# Mutating an antibody Fv against a Verrucomicrobiota glutaredoxin domain

The binder covers a patch built mostly from loops and edged by helices, on a glutaredoxin domain-containing protein from Verrucomicrobiota. The surface is largely polar, with lysines, acidic residues and an exposed tryptophan. All complexes described here are computer models, so both the structures and the binding outcomes are predicted rather than measured.

Target sequence: MHGLNRKIGDSPTTFIVALLHPFSLTSIVMNTPILYIKSGCPWCTEALSFFSANNVRLETREVRSNKAFMEQMVKHSNQTKTPTFVHGQFVVADFDIGEFKAALNQAPAVKAELGL

Starting Fv: VH: EVQLVESGAEVKKPGASVKVSCKASGYTFTSYYIHWVRQAPGQRLEWMGWIDAKKGDTKYSQKFQDRVTITRDTSASTAYMELSSLRSEDTAIYYCARPKKSSDDDDDDDFSGKMSYWGQGTLVTVSS VL: QSALTQPASVSGSPGQSITISCTGTSSDIGGYNYVSWFQQHPGKAPKLMLYDVSNRYSGVSSRFSGSKSGNTASLTISGLQAEDEADYYCSSGTSDYTVVFGGGTKLTVL

Backbone model:
Amino acid sequence: MHGLNRKIGDSPTTFIVALLHPFSLTSIVMNTPILYIKSGCPWCTEALSFFSANNVRLETREVRSNKAFMEQMVKHSNQTKTPTFVHGQFVVADFDIGEFKAALNQAPAVKAELGL
Amino acid sequence: EVQLVESGAEVKKPGASVKVSCKASGYTFTSYYIHWVRQAPGQRLEWMGWIDAKKGDTKYSQKFQDRVTITRDTSASTAYMELSSLRSEDTAIYYCARPKKSSDDDDDDDFSGKMSYWGQGTLVTVSS
Amino acid sequence: QSALTQPASVSGSPGQSITISCTGTSSDIGGYNYVSWFQQHPGKAPKLMLYDVSNRYSGVSSRFSGSKSGNTASLTISGLQAEDEADYYCSSGTSDYTVVFGGGTKLTVL
């Protein structure tokens, strides 16, 4: 039963409550986090590299080319600056990776959910 | 992580000078300005000046411009603030601070004082 | 350069909202969007709360908001909590590429 460990088990931070499990905690699934970016933004490139290196699955939305994505980002963050990370109520705007990690440390449930 | 670590507390006599250091780590030192801000006991924050760590350019508050010198050593990732002709009213905590990351907009506002990282502060006491 | 003008103190009860004003000139608050707000608890370095008038710094609660009109910037704290009791400073960049702080406001939560 190979796929068994895909959600349980030995992976370091795989589960919120290691805690956790099964159902009720996972029922809060999983809206995929969104990263709002601008093409050419070096902090956006750095953020994408960080999330990729840490296996954080997310949806990328480029805001210069898509007015609706810009409007969404402004609704979440009240600003036009990128990168902006959104996952449920957790929003980190205009960040570098140090700022993102500091914000995440104040949201332990989100940190666990991202596997960070 | 970004850290600014300042040199230890100092006790000085009137007329002397003090030089406080600020060692930066956790980021590319030459990519950001360093600001210096002081706070006398029970008093407000006072901006003293900034240095562009890359170019070495400085800007000083008019109040301090005749007595303050801000420098840096890029190979040591360290900024310095020297205040000369000390008086008892210069007794204060001296902070170094770095602005938040630059905007992804085209406007340059690195001088503008949105200081997101602060040193622990250096107490300088001036007494006879 | 003159300090930006803040009230010396403001008070409110838990759960209420308060506003702290910060008044400058056309050479700073009025002419540019370089307003920052800092919270300082006793014995600690200042903490950046808002920048560029209204942008919340990373990890700052949405109970904190900022605005400006003319030469006056405002910090509003809603849903006051005991931990909000602190000194609050505004700052602005200036036309001369300098920074000026306000005189500070002591917030008391009663």

Residues are numbered sequentially along each chain, not by an antibody scheme. Binder residues carry a VH or VL label, and unlabelled residues belong to the target.

In the starting design, CDR-H3 supplies VH Lys100 and VH Lys101, which pair with Asp94, and VH Asp104 and VH Asp105, which pair with Lys38. The light chain meets Gln79, Asp94 and Glu99 through CDR-L2 and a neighbouring framework residue. A script chooses the mutations, and each candidate is built on and compared with the current lead, initially the starting design.

## Candidate 1: VL N55H

VL Asn55, in CDR-L2, lies against Gln79 and forms a hydrogen bond with it. Replacing it with histidine reduces predicted binding.

The model gives no reliable placement for this variant, so the histidine's contacts are unknown. Its ring may fit less comfortably beside Gln79 than the smaller amide. The starting design remains the current lead.

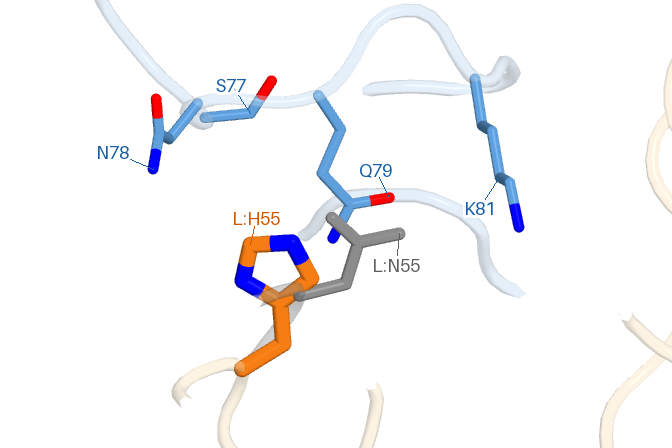
VL N55H near Ser77, Asn78, Gln79 and Lys81, with the old side chain in gray, the new one in orange and target residues in blue. Only one of the repeated predictions is pictured each time, with dashes for its possible hydrogen bonds; some don't hold up in repeat predictions, and the text doesn't count them.

## Candidate 2: VL N55D

The same asparagine, hydrogen-bonded to Gln79, becomes aspartate, which has nearly the same shape but a negative charge. Predicted binding improves.

VL Asp55 still rests on Gln79, but exchanges the hydrogen bond for a salt bridge with Lys81. Elsewhere, VH Asp105 loses its own bridge to Lys81, and VL Ser58 loosens from Glu99. Adding a complementary charge without adding bulk probably outweighs those losses. This candidate becomes the current lead.

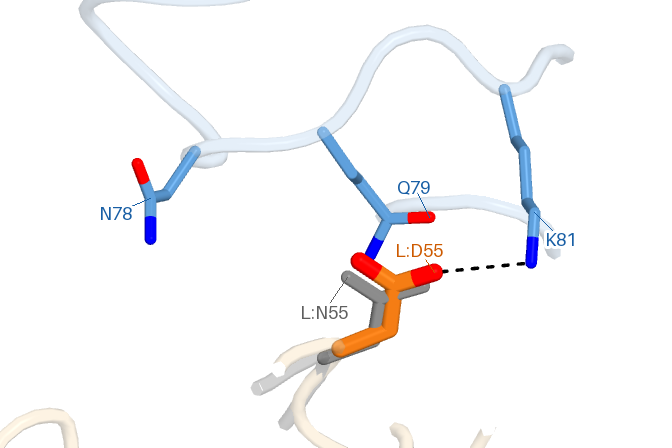
VL N55D beside target residues Asn78, Gln79 and Lys81.

## Candidate 3: VH S103I and VL S58R

VH Ser103 in CDR-H3 sits against Lys81, while VL Ser58 in CDR-L2 only grazes Val92, Glu99 and Ala103. With isoleucine and arginine in their places, predicted binding is greatly reduced.

No dependable pose emerges. Both new side chains are much larger than serine and could crowd the interface, and isoleucine puts a nonpolar group beside a lysine. Either could be responsible, and neither is kept.

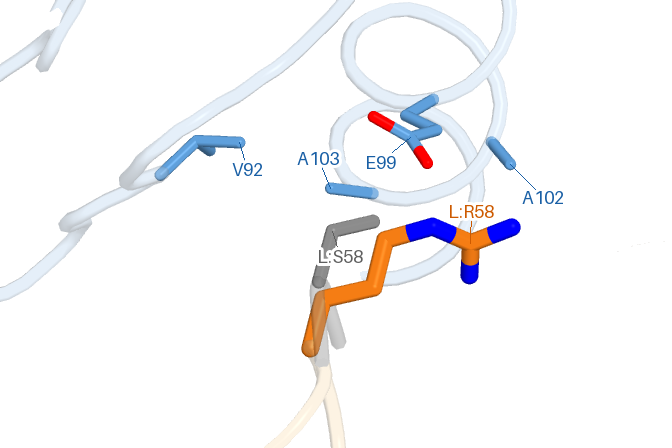
VL S58R with Val92, Glu99, Ala102 and Ala103 of the target.

## Candidate 4: VH K101R and VL Y51Q

VH Lys101 in CDR-H3 nestles among Trp43, Asp94, Phe95 and Asp96 and forms a salt bridge with Asp94. The framework residue VL Tyr51 hydrogen-bonds to that same aspartate. Mutating them to arginine and glutamine sharply reduces predicted binding.

The modelled complex is too uncertain to show new contacts. Arginine keeps the charge, but its broad tip may not fit the lysine's space, and glutamine may fall short of the tyrosine's reach. Their effects cannot be separated, and the current lead stands.

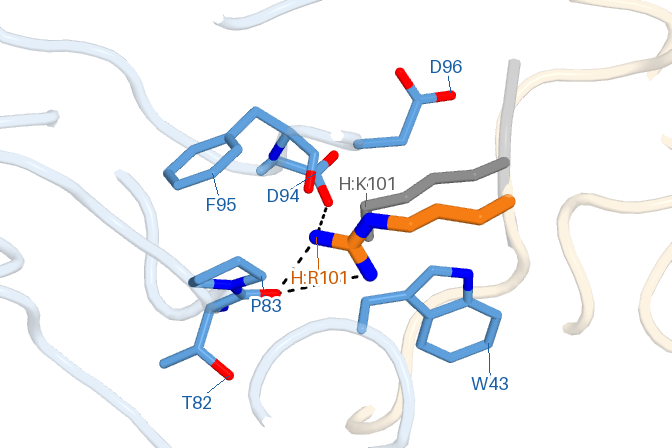
VH K101R among Trp43, Thr82, Pro83, Asp94, Phe95 and Asp96.

## Candidate 5: VH Y32Q and VL D55P

Glutamine replaces VH Tyr32, a CDR-H1 residue that brushes Trp43, and proline replaces VL Asp55, which contacts Gln79 and Lys81. The result is a large reduction in predicted binding.

The binder has no trustworthy pose. Proline cannot form the salt bridge to Lys81 and restricts the loop backbone, making it a plausible cause, although the glutamine may contribute. Both mutations are dropped.

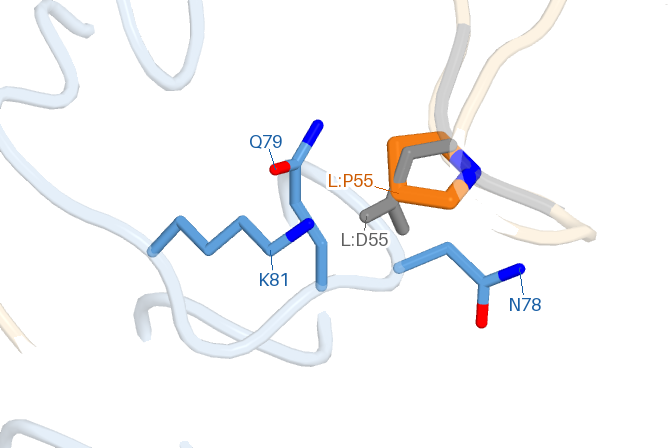
VL D55P laid onto the earlier design's pose, near Asn78, Gln79 and Lys81.

## Candidate 6: VH S116W and VL D55W

Tryptophan goes in at VH Ser116, a CDR-H3 residue in faint contact with Glu99, and at VL Asp55, the partner of Gln79 and Lys81. Predicted binding is heavily reduced.

The model cannot place this variant with confidence. Each site receives a bulky ring in place of a small polar group, and VL position 55 also loses its charge. Crowding at either site could explain the result, and the current lead is retained.

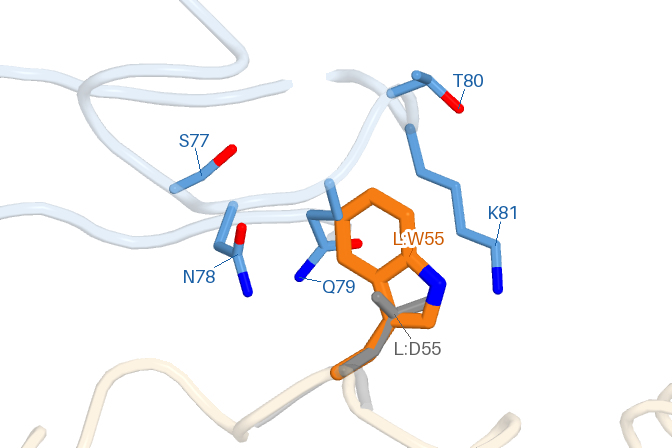
VL D55W superimposed on the earlier design's pose, with target residues Ser77 through Lys81.

## Candidate 7: VH R98W

VH Arg98, at the base of CDR-H3, makes only glancing contact with Asp96. Changing it to tryptophan reduces predicted binding by a wide margin.

No convincing pose is found, and so light a contact hardly accounts for the loss. The arginine may support the loop's shape or provide useful positive charge near Asp96. It stays in the current lead.

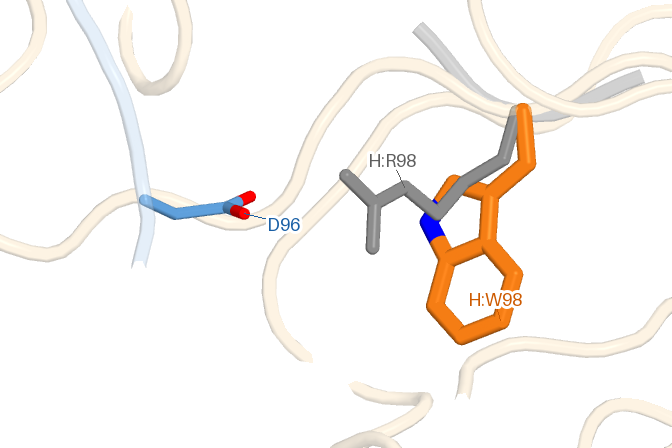
VH R98W placed on the earlier design's pose, next to Asp96.

## Candidate 8: VH K54E and VH S112A

Neither VH Lys54 in CDR-H2 nor VH Ser112 in CDR-H3 has a lasting contact with the target. With glutamate and alanine at these positions, predicted binding is improved.

The new residues make no steady contact either, but the binder's pose shifts. Direct contacts do not explain the gain, which might reflect altered overall charge or loop conformation. The pair is carried forward together.

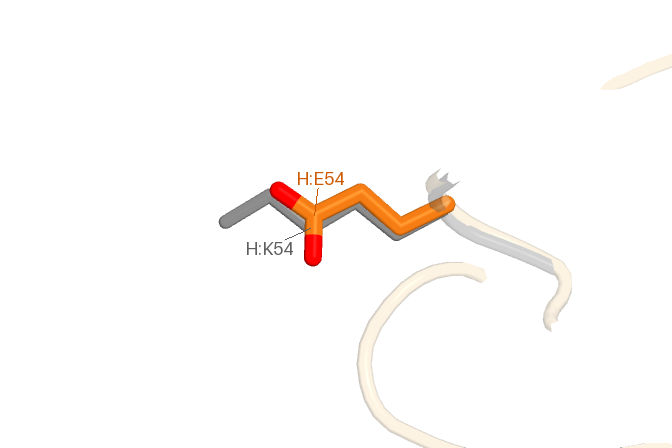
VH K54E with the old binder laid onto the new pose, and no target residue near enough to be drawn.

## Candidate 9: VH Y32R and VH D110Y

In the current lead, VH Tyr32 in CDR-H1 and VH Asp110 in CDR-H3 both lack steady target contacts. Mutating them to arginine and tyrosine improves predicted binding.

VH Arg32 lies against Trp43 and forms a salt bridge with Asp96, while VH Tyr110 lightly touches Trp43. The pose shifts again: VH Ser102 gains a hydrogen bond to Trp43, VH Asp105 gains a bridge to Arg64, and VH Lys100 loses its packing against Asp94.

Arginine plausibly suits this spot because it can both rest on an aromatic ring and pair with an acid. It is not tested alone, however, so the credit belongs to the pair. Both mutations join the current lead.

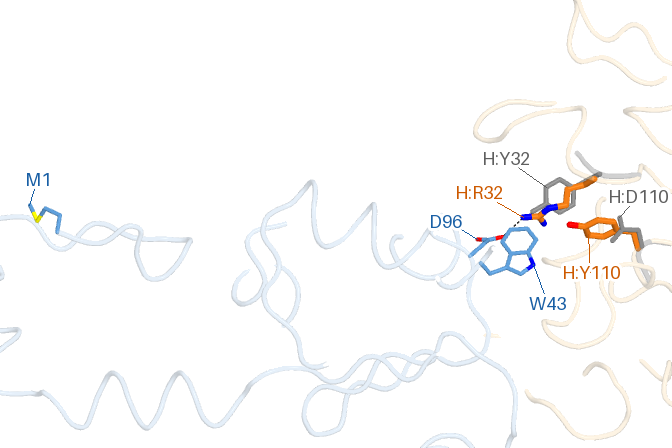
VH Y32R and VH D110Y with target residues Met1, Trp43 and Asp96.

## Candidate 10: VH D104E and VH Y110N

VH Asp104 in CDR-H3 fits against Lys38, Cys41 and Lys81, with a salt bridge to Lys38 and hydrogen bonds to the side chain and backbone of Thr82. VH Tyr110 just reaches Trp43. Substituting glutamate and asparagine, respectively, greatly reduces predicted binding.

The pose becomes unreliable. Glutamate preserves the charge, but its extra methylene may push the carboxylate out of register with Thr82. Removing the tyrosine could also matter. Neither mutation is adopted.

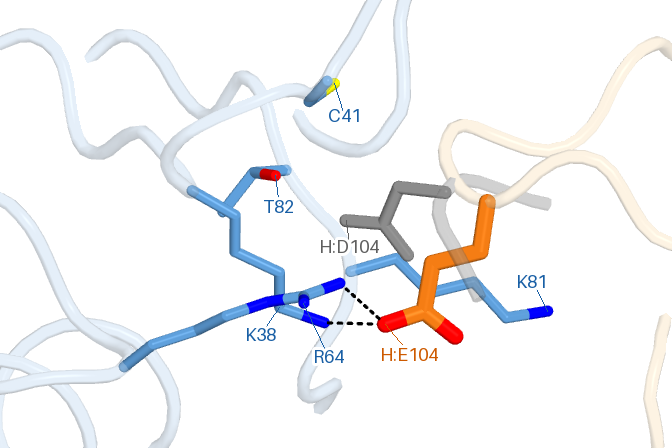
VH D104E surrounded by Lys38, Cys41, Arg64, Lys81 and Thr82.

## Candidate 11: VH Y110D and VL D55N

Two positions revert to their starting residues: VH Tyr110, which skims Trp43, and VL Asp55, which rests on Gln79 and pairs with Lys81. Predicted binding is strongly reduced.

VH Asp110 makes no steady contact, and VL Asn55 recovers its hydrogen bond to Gln79 but cannot form a salt bridge. The bridges from VL Asp52 to Lys81 and from VH Arg32 to Asp96 also disappear. Lys81 instead gains a hydrogen bond from VH Ser103 and a bridge from VH Asp105, which apparently do not compensate.

This agrees with the benefit of VL Asp55 seen in candidate 2, though the reversal at VH position 110 may add to the loss. The current lead is kept.

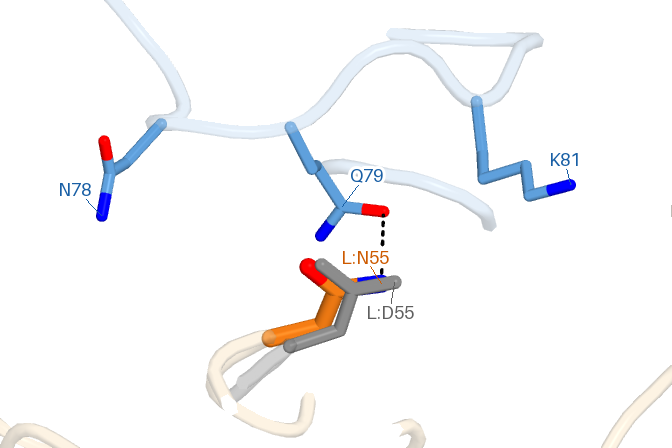
VL D55N alongside Asn78, Gln79 and Lys81.

## Candidate 12: VL D52E

VL Asp52 in CDR-L2 forms a salt bridge with Lys81. Lengthening it to glutamate leaves predicted binding essentially unchanged.

VL Glu52 makes the same bridge, suggesting that the flexible lysine can accommodate an acid of either length here. With no clear gain, the aspartate stays.

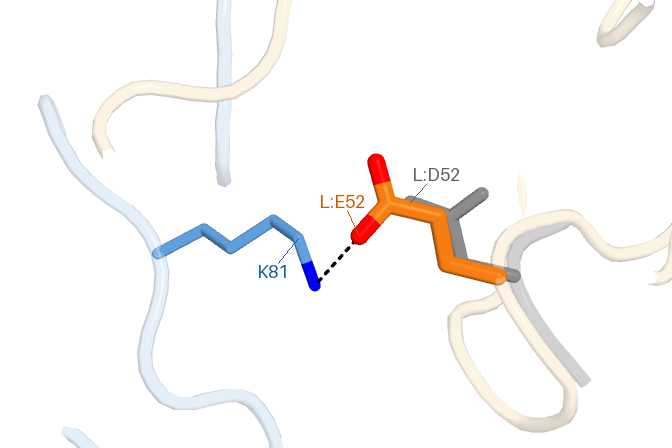
VL D52E next to Lys81 of the target.

## Candidate 13: VH Y117V and VL Y97K

VH Tyr117, at the end of CDR-H3, makes marginal contact with Glu99, and VL Tyr97 in CDR-L3 has no steady target contact. Valine and lysine at these positions give improved predicted binding.

Neither new residue holds a contact with the target, so the interface offers no direct explanation. An effect on loop shape or overall charge is possible. This candidate becomes the current lead, with both mutations.

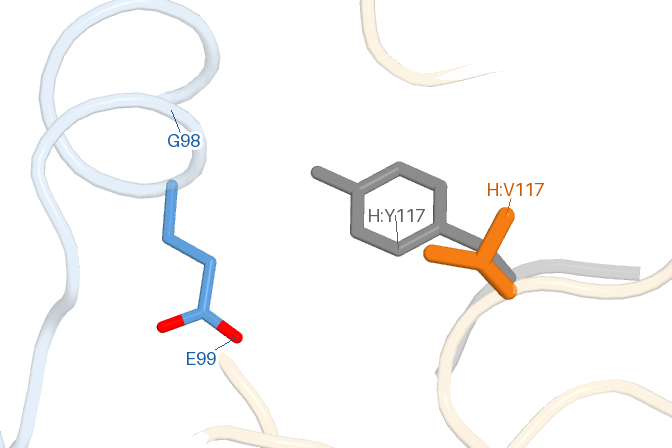
VH Y117V near Gly98 and Glu99.

## Candidate 14: VH R98K

VH Arg98 now forms a salt bridge with Asp96. When lysine takes its place, predicted binding is reduced.

VH Lys98 has no steady target contact. VH Arg32 gains packing on Trp43, but VL Tyr57 loses both its hydrogen bond and its packing with Glu99. Since lysine and tryptophan both do worse here, arginine's reach and guanidinium group probably matter beyond charge alone. The arginine is retained.

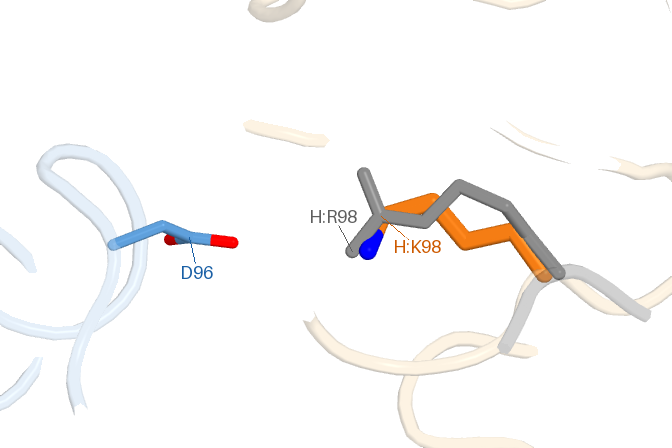
VH R98K beside target residue Asp96.

## Candidate 15: VH S116R and VL Y51M

Arginine replaces VH Ser116, which lightly contacts Glu99, and methionine replaces VL Tyr51, which hydrogen-bonds to Gln79 and Asp94. Predicted binding undergoes a large reduction.

The model settles on no credible pose. Methionine lacks the hydroxyl behind those hydrogen bonds, and arginine, like tryptophan, may be too large for VH position 116. Neither position is mutated alone, so the cause remains open. Both mutations are discarded.

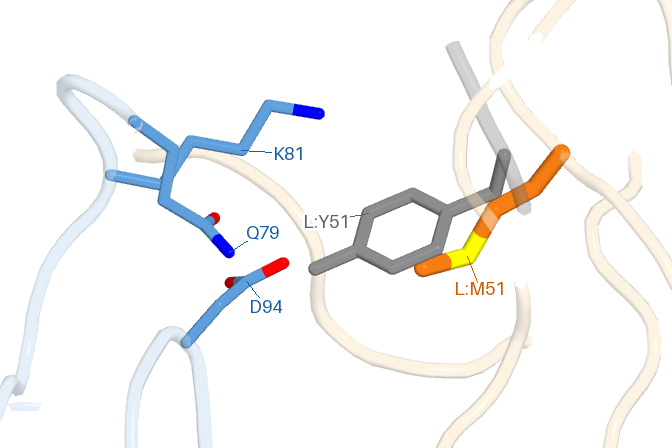
VL Y51M with Gln79, Lys81 and Asp94.

## The final design

Candidate 13 is the best design overall, with a confidently modelled interface and greatly improved predicted binding relative to the start. It carries VH Y32R, K54E, D110Y, S112A and Y117V, together with VL N55D and Y97K.

Final Fv: VH: EVQLVESGAEVKKPGASVKVSCKASGYTFTSRYIHWVRQAPGQRLEWMGWIDAEKGDTKYSQKFQDRVTITRDTSASTAYMELSSLRSEDTAIYYCARPKKSSDDDDDDYFAGKMSVWGQGTLVTVSS VL: QSALTQPASVSGSPGQSITISCTGTSSDIGGYNYVSWFQQHPGKAPKLMLYDVSDRYSGVSSRFSGSKSGNTASLTISGLQAEDEADYYCSSGTSDKTVVFGGGTKLTVL

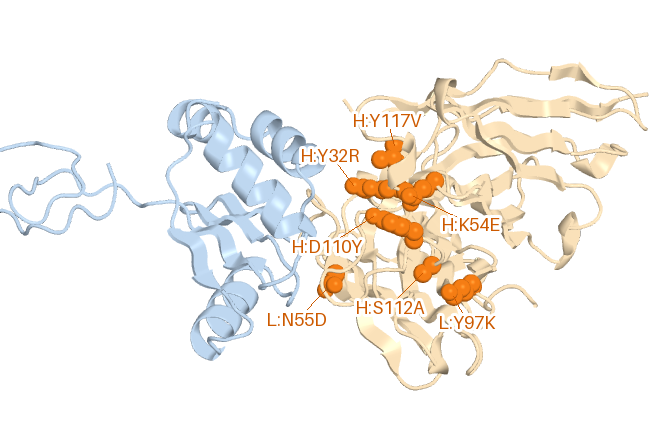
The whole final complex, with the target in pale blue, the binder in pale orange and side chains that differ from the start as orange spheres.

## What this target wants from a binder

The predictions favor positive side chains facing the target's acidic residues. VH Arg32 and VH Arg98 pair with Asp96, VH Lys100 with Asp94 and Glu99, and VH Lys101 with Asp94 while packing against Trp43 and Phe95. At VH position 98, arginine is preferred even over lysine.

Opposite the target's basic residues, the models favor acids. VH Asp104 engages Lys38 and Thr82, and VH Asp105 pairs with Lys38 and Arg64. Lys81 is met by aspartate at VL position 55 and by either acid at VL position 52. VH Lys114 also lies close to Lys81, a possible repulsion that remains untested.

Hydrogen bonds complete the modelled interface: VH Ser102 to Trp43, VL Tyr51 to Gln79 and Asp94, and VL Tyr57 to Glu99.

The predictions argue against removing the charge at VL position 55. Less directly, because the evidence comes from paired mutations, they argue against replacing VL Tyr51, enlarging the serines at VH 103, VH 116 and VL 58, or making even charge-preserving swaps at VH Lys101 and VH Asp104.